The target, a PqqA binding protein from Alphaproteobacteria: MNTAAAPAARRRMRVSEASVPTLARGAKLRFDETRQRWVLLVPERVMAPDEIAVEILQLCDGKRTVADVIDLLVEKYTAPREEIGADVIAMLQDLAESGFLVEAKS

The starting design, a 93-residue minibinder: NYMSPEEWLELYIEVLGKDVPEDLREELLKAGREFIKAARGNRRLISLMMMMIMDYIDEGRVEELIERIEKGRKIIEEEGFEEAIEELEEALQ

Predicted structure:
């Protein structure tokens, strides 16, 4: 019944705890000094990730696994690992499906 | 809520180009504004220019970026949108 298929060329990354994510070429996480907030710049819009999303994305350096990211967040927050992990994976999967997150090479 | 292409351009140069010399930032802003005018709301062209800005500034290729934006604008004016799209897509390879 799904007849409104969008182009799916960039949905290849399936985010799991073994994944090593990094922002895609067309996505930049930067601090906006004028507005005093973080922004995620993509070609067609500017997104304003919340504080937790920024923290997750800063850890996605193309060297850490998602498991490493989750473990670091578990050390900092009191929520169960299962909840933190599900939230992290869901957020990263959404970004990957939008084409803003990719698997790091090497 | 909504940001005009000129507002996007200014934000991207301000945020991404903080270490770029002021005179080059001003040249880039001028070139980008002229490109936006020539593009007449063509979303693909504006998106391609924004992708070039994001790539080239991080690579320190600001003078080349300016030249390619200016070349793209001339192609829009002399040939048309499809030819300019092809030029910018090649610049992003």
């Amino acid at each position: 019944m799904n007849t409104a298929a969008a182009p799916a060329a960039r949905r290849r990354m399936r985010v799991s705890e073994a994944s090593v994510p990094t922002l895609a070429r067309g996505a930049k996480l930067r601090f906006d000094e004028t507005r005093q907030r973080w922004v995620l710049l993509v070609p067609e819009r500017v997104m304003a990730p919340d504080e937790i999303a920024v923290e997750i994305l800063q850890l996605c350096d193309g060297k850490r696994t998602v498991a490493d990211v989750i473990d670091l967040l578990v050390e900092k927050y009191t929520a169960p690992r299962e909840e933190i992990g599900a939230d992290v994976i869901a957020m990263l999967q959404d970004l990957a499906e939008s084409g803003f997150l990719v698997e790091a090479k090497s | 809520n909504y940001m005009s292409p000129e507002e996007w351009l200014e934000l991207y140069i301000e945020v991404l180009g903080k270490d770029v010399p002021e005179d080059l930032r001003e040249e880039l802003l001028k070139a980008g504004r002229e490109f936006i005018k020539a593009a007449r709301g063509n979303r693909r062209l504006i998106s391609l220019m924004m992708m070039m800005i994001m790539d080239y500034i991080d690579e320190g290729r600001v003078e080349e970026l300016i030249e390619r934006i200016e070349k793209g604008r001339k192609i829009i004016e002399e040939e048309g949108f499809e030819e300019a799209i092809e030029e910018l897509e090649e610049a992003l390879q």

The site lay across the target's strands and loops from Arg25 to Val46. It offered a hydrophobic patch (Leu41, Val42, Pro43 and Val46), a basic group (Arg25, Lys28 and Arg30) and the acidic Asp32 and Glu44. The binder met it mainly with its first and third helices.

All structures and outcomes here were computed, and none was confirmed by experiment. Each variant was built on the best design so far, called the reference, and compared with it. All mutations were in the binder.

## Variant 1: position 11

The first mutation put tyrosine in place of Leu11, which rested on the target's Val46. When it was introduced, predicted binding improved, and this variant became the reference. Tyr11 kept that contact, reached the target's Asp32, Arg35 and Leu41, and hydrogen-bonded to Asp32. A ring tipped with a hydroxyl probably suited this border between hydrophobic and charged surfaces.

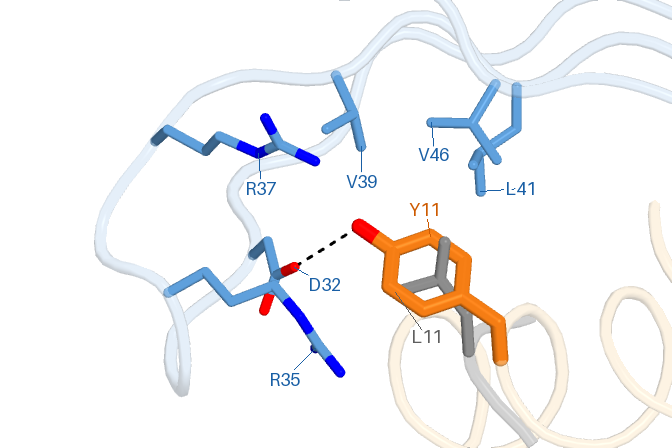
Tyrosine (new side chain, orange) in place of Leu11 (old side chain, gray), with target residues including Asp32, Leu41 and Val46 in blue. Throughout, dashed lines are the polar contacts of just the one model drawn; the text follows the consensus of the predictions, so the two can differ.

## Variant 2: positions 11 and 14

Next came valine in place of Tyr11 and isoleucine in place of Glu14. The tyrosine had spanned the target from Asp32 to Val46, while the glutamate bonded with its Thr34 and Arg35. This binder was a far weaker predicted hit than the reference. It could not be placed reliably, so the loss of polar bonds was only a plausible cause.

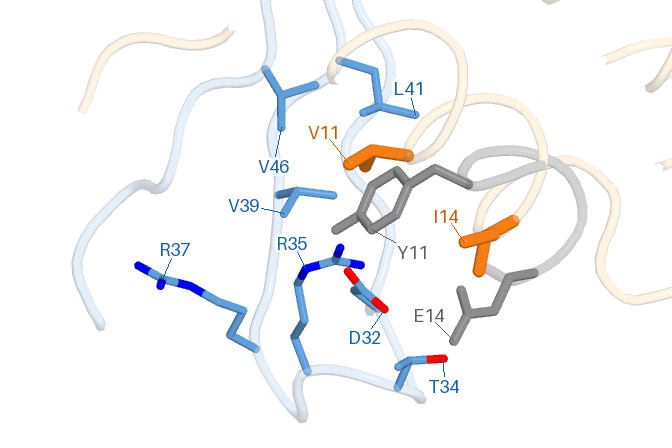
Valine in place of Tyr11 and isoleucine in place of Glu14, with the target's Asp32, Thr34 and Arg35.

## Variant 3: position 43

Lysine went in place of Arg43, which formed a salt bridge with the target's Glu44. Under this mutation, modelled affinity held about steady, and the reference stayed. Lys43 only grazed Glu44, suggesting that a close bridge mattered little, at least while the positive charge remained.

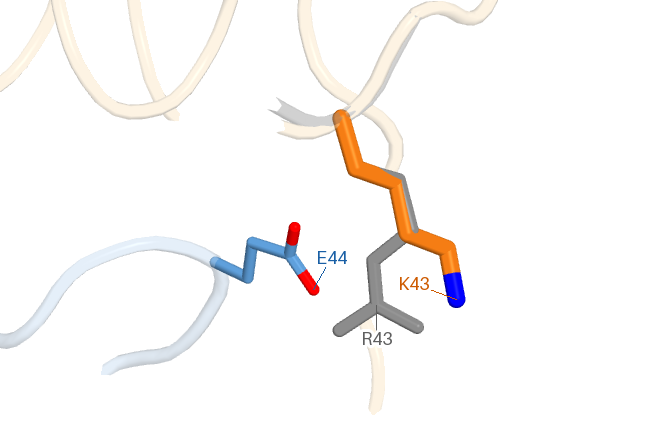
Lysine in place of Arg43 near the target's Glu44, with the old binder laid onto the new pose.

## Variant 4: position 54

This variant had tryptophan in place of Met54, which lay against the target's Gly26, Lys28, Leu41 and Val42. With the binder carrying it, expected affinity fell. Trp54 touched Gly26, Lys28 and Pro43 on the target but lost Leu41 and Val42. The rigid ring probably fitted this surface less well than flexible methionine.

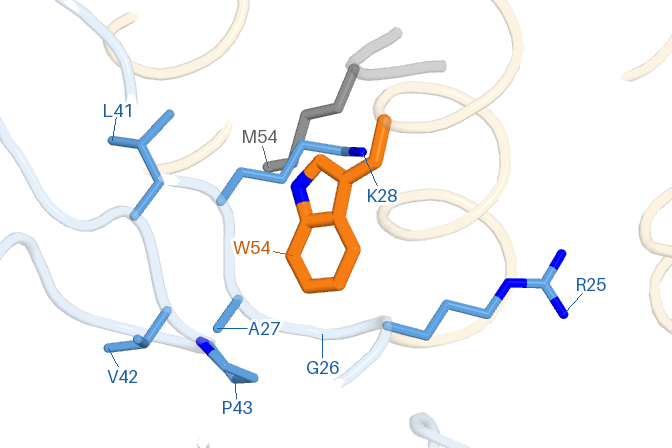
Tryptophan in place of Met54, with the target's Gly26, Lys28 and Leu41 to Pro43.

## Variant 5: positions 15 and 18

Tyrosines went in place of Val15, which touched the target's Asp32 and Leu41, and Lys18, which touched its Glu33. The predicted effect on binding was unfavorable. Tyr15 met the target's Thr34 instead, while Tyr18 lay against its Arg30 and Glu33 and hydrogen-bonded to its Phe31 backbone. Losing valine's compact fit may have outweighed these gains, though neither mutation was tested alone.

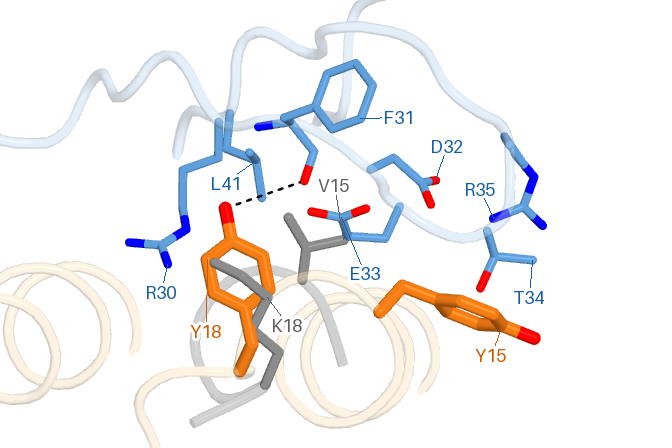
Tyrosines in place of Val15 and Lys18, with the target's Arg30 to Arg35 and Leu41.

## Variant 6: positions 54 and 55

Tyrosine in place of Met54 came with glutamate in place of Asp55. The methionine had spanned the target's Gly26, Lys28, Leu41 and Val42, and the aspartate paired with its Arg25. When both mutations entered the reference, computed binding weakened. No dependable pose emerged, although the result echoed the earlier trouble with a ring at position 54.

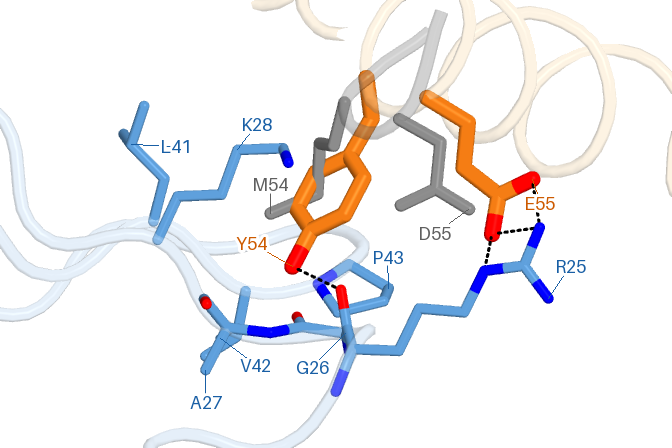
Tyrosine in place of Met54 and glutamate in place of Asp55, with the target's Arg25 to Lys28.

## Variant 7: positions 8 and 55

Here leucine stood in place of Trp8, which leaned on the target's Glu44, and glutamate in place of Asp55, the partner of its Arg25. This binder was a far stronger predicted hit and became the reference. Leu8 touched the target's Glu44 and Arg45, and Glu55 preserved the salt bridge. The smaller leucine may have settled in more easily, but this variant alone could not divide the credit.

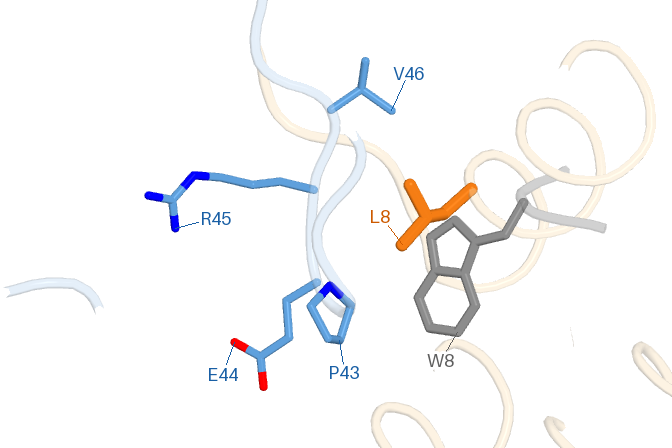
Leucine in place of Trp8, with the target's Pro43 to Val46.

## Variant 8: positions 58 and 92

Arginine went in place of Asp58, which formed salt bridges with the target's Lys28 and Arg30, and valine in place of Leu92, whose backbone hydrogen-bonded to its Arg25. Under these mutations, modelled affinity dropped sharply. Arg58 sat near the target's Arg25 and Lys28, and Val92 hardly reached Arg25. Repulsion between positive charges was a likely cause, though the valine may have contributed.

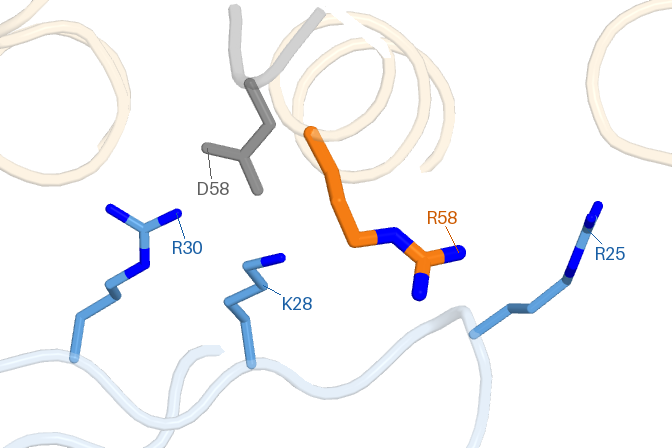
Arginine in place of Asp58, with the target's Arg25, Lys28 and Arg30.

## Variant 9: positions 8 and 43

Tryptophan returned in place of Leu8, with lysine in place of Arg43. Both old residues had contacted the target's Glu44, and the leucine its Arg45 too. With this pair on the binder, expected affinity fell.

Trp8 added contact with the target's Pro43 and a hydrogen bond to its Glu44 backbone, but the binder's Met50 and Met51 lost Pro43, and Lys43 made no salt bridge. Since lysine alone had been neutral, the bulky tryptophan was the likelier cause.

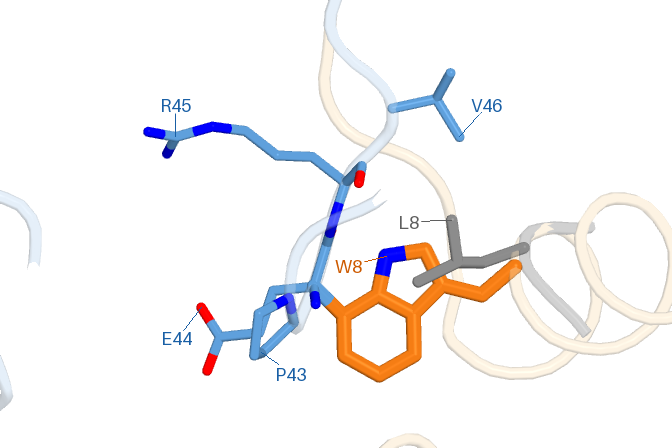
Tryptophan in place of Leu8, with the target's Pro43 to Val46.

## Variant 10: positions 51 and 55

Leucine went in place of Met51, which touched the target's Arg25, Gly26 and Pro43, and aspartate in place of Glu55, which paired with that same arginine. The predicted effect was neutral, and neither was kept. Leu51 touched only Arg25, and Asp55 retained the salt bridge. Either acid seemed to serve, pointing to Leu8 as the main source of the gain in variant 7.

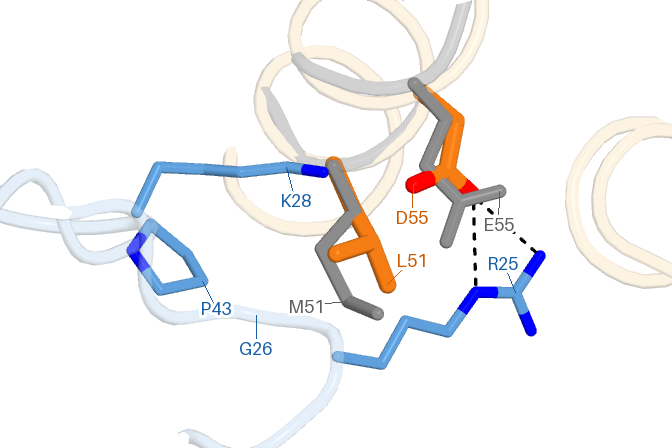
Leucine in place of Met51 and aspartate in place of Glu55, with the target's Arg25, Gly26 and Pro43.

## Variant 11: positions 43 and 58

This variant put glutamate in place of Arg43, the partner of the target's Glu44, and tyrosine in place of Asp58, the partner of its Lys28 and Arg30. When they were introduced, computed binding weakened. Glu43 found no lasting contact, and Tyr58 merely brushed Arg30. The loss of charge pairing at either position could have been responsible.

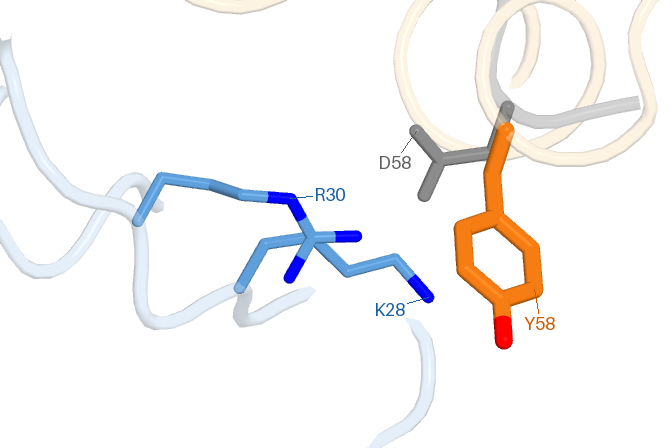
Tyrosine in place of Asp58, with the target's Lys28 and Arg30.

## Variant 12: positions 51 and 54

Tryptophans went in place of Met51 and Met54, which together covered the target's Arg25, Gly26, Lys28, Leu41 and Pro43. This binder was a far weaker predicted hit. The rings made broad contact, and Trp54 gained hydrogen bonds, yet the binder's Arg43 lost its salt bridge and Leu92 its backbone bond. The added bulk probably disturbed the surrounding interface.

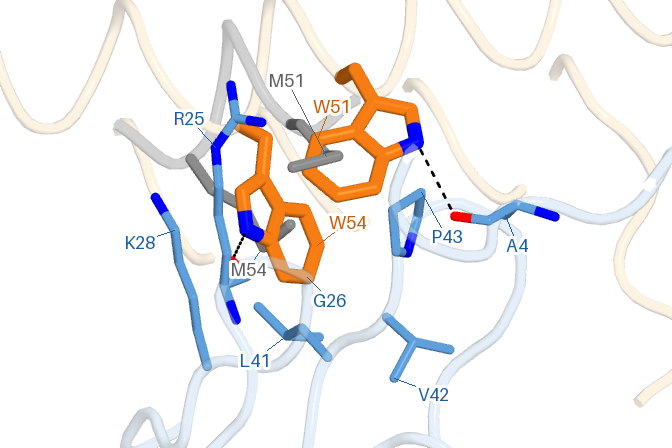
Tryptophans in place of Met51 and Met54, with the target's Arg25, Gly26, Lys28 and Pro43.

## Variant 13: position 47

Valine went in place of Ser47, which only skimmed the target's Pro43 and Glu44. Under this mutation, modelled affinity went up, and the variant became the reference. Val47 nestled against both residues, and the binder's Arg43 also gained packing against Glu44. A small hydrophobic side chain apparently filled space that serine had left open.

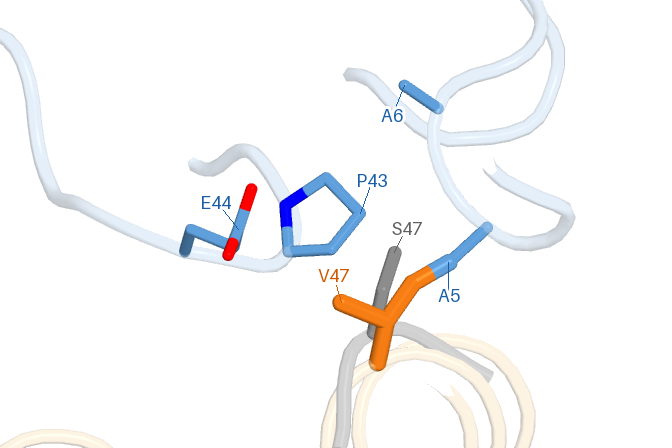
Valine in place of Ser47, with the target's Pro43 and Glu44.

## Variant 14: position 51

Glutamate was tried in place of Met51, which now rested on the target's Arg25 and Gly26. With the binder carrying it, expected affinity fell. Glu51 touched only the target's Pro43 and formed no bridge to Arg25. An unpaired charge against a nonpolar ring was probably costly.

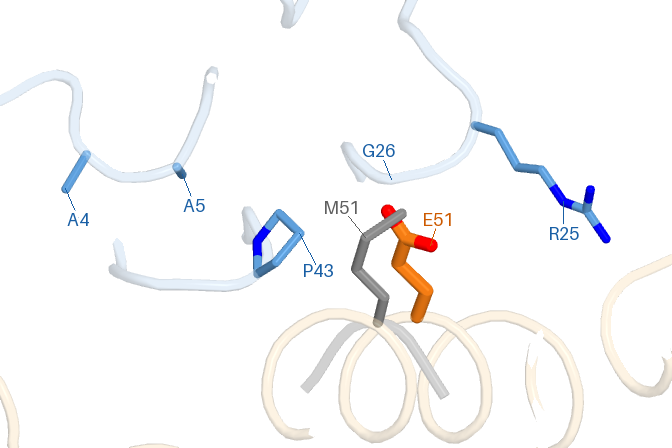
Glutamate in place of Met51, with the target's Arg25, Gly26 and Pro43.

## Variant 15: positions 12 and 14

Methionine in place of Tyr12 came with lysine in place of Glu14. The tyrosine had touched the target's Leu41 and hydrogen-bonded to its Val42 backbone, while the glutamate bonded with its Thr34 and Arg35 but lay near its Asp32. The predicted effect was favorable, and both mutations joined the reference.

Met12 only grazed the target's Leu41 to Pro43, and Lys14 its Thr34, so their direct contacts did not explain the gain. Relief of repulsion from Asp32 was one possibility.

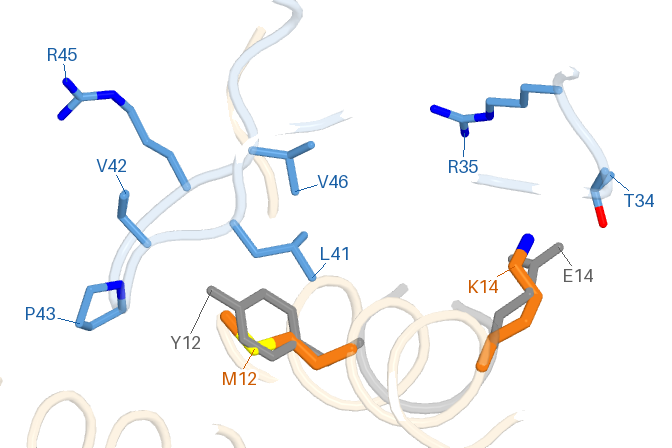
Methionine in place of Tyr12 and lysine in place of Glu14, with the target's Thr34, Arg35, Leu41 and Val42.

## Variant 16: positions 51 and 58

Phenylalanine went in place of Met51, now against the target's Pro43, and asparagine in place of Asp58, still paired with its Lys28 and Arg30. When both were introduced, computed binding weakened greatly. The pose was too uncertain to read, but added bulk at 51 and lost charge at 58 had each accompanied earlier setbacks.

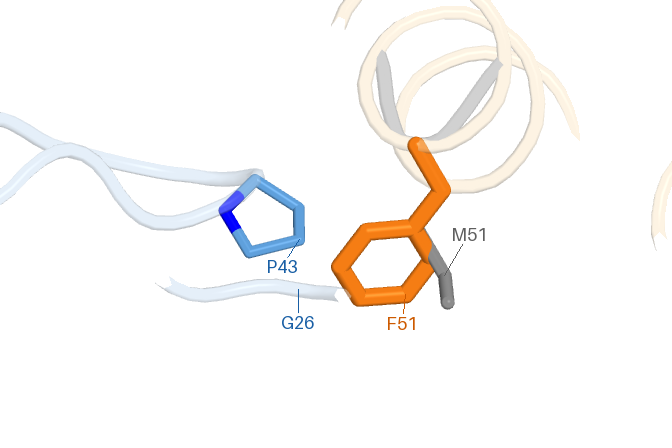
Phenylalanine in place of Met51, with the target's Gly26 and Pro43 and the variant laid onto the earlier design's pose.

## Variant 17: positions 11 and 43

Aspartate stood in place of Tyr11, which contacted the target's Asp32, Leu41 and Val46, and asparagine in place of Arg43, which paired with its Glu44. This binder was a weaker predicted hit. Asp11 formed a salt bridge with the target's Arg35, while Asn43 made no stable contact. The new bridge apparently could not replace what the ring and the arginine had supplied.

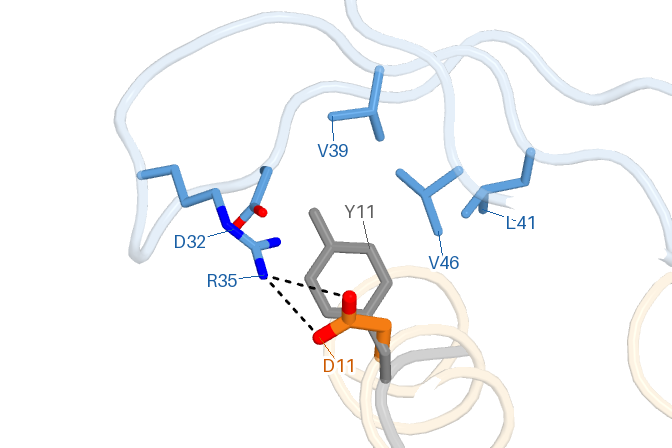
Aspartate in place of Tyr11, with the target's Asp32, Arg35, Leu41 and Val46.

## Variant 18: positions 15 and 54

Tyrosine went in place of Val15, which touched the target's Arg30, Asp32 and Leu41, and tryptophan in place of Met54, which covered its Gly26 to Lys28 and Leu41 to Pro43. Under these mutations, modelled affinity fell steeply. No trustworthy pose was found, but crowding was plausible, since each ring had appeared in a poorer variant before.

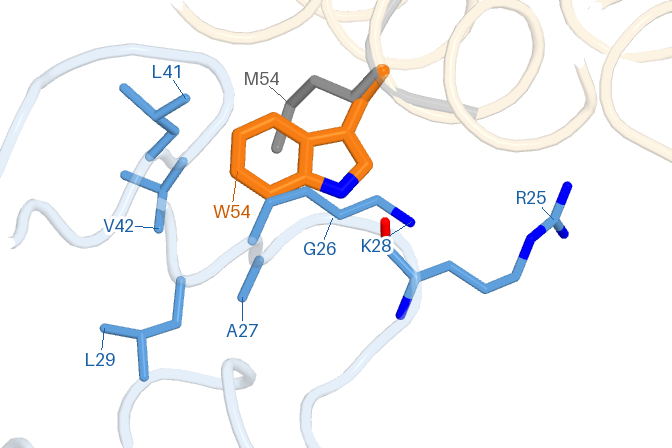
Tryptophan in place of Met54, with the target's Gly26, Lys28 and Leu41 and the variant laid onto the earlier design's pose.

## What the predictions favored

The best design was variant 15, with far better predicted binding than the start. It carried leucine in place of Trp8, tyrosine in place of Leu11, methionine in place of Tyr12, lysine in place of Glu14, valine in place of Ser47 and glutamate in place of Asp55, and its interface was modelled with confidence.

Its sequence: NYMSPEELLEYMIKVLGKDVPEDLREELLKAGREFIKAARGNRRLIVLMMMMIMEYIDEGRVEELIERIEKGRKIIEEEGFEEAIEELEEALQ

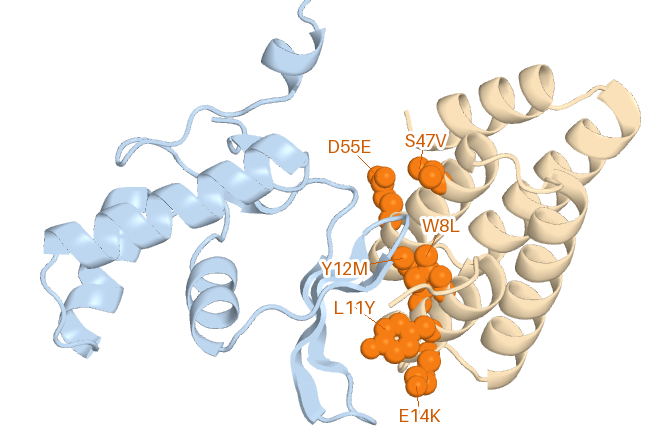
The final complex, with the target pale blue, the binder pale orange and side chains that differ from the start as orange spheres.

The predictions favored closely fitting side chains around the target's hydrophobic patch. On the binder's first helix, that meant leucine at 8, a tyrosine at 11 that could also bond to the target's Asp32, and compact valine at 15. Met12 and Lys14 helped as a pair, for unclear reasons. On the third helix, it meant valine at 47, methionine or leucine at 51, and flexible methionine at 54.

Around that core, the predictions favored complementary charges: either acid at 55 for the target's Arg25, aspartate at 58 for its Lys28 and Arg30, and arginine or lysine at 43 near its Glu44. They went against losing the acid at 58, adding one at 51, or placing large rings at 8, 15, 51 or 54, even where those rings made extra contacts, though much of this evidence came from paired mutations.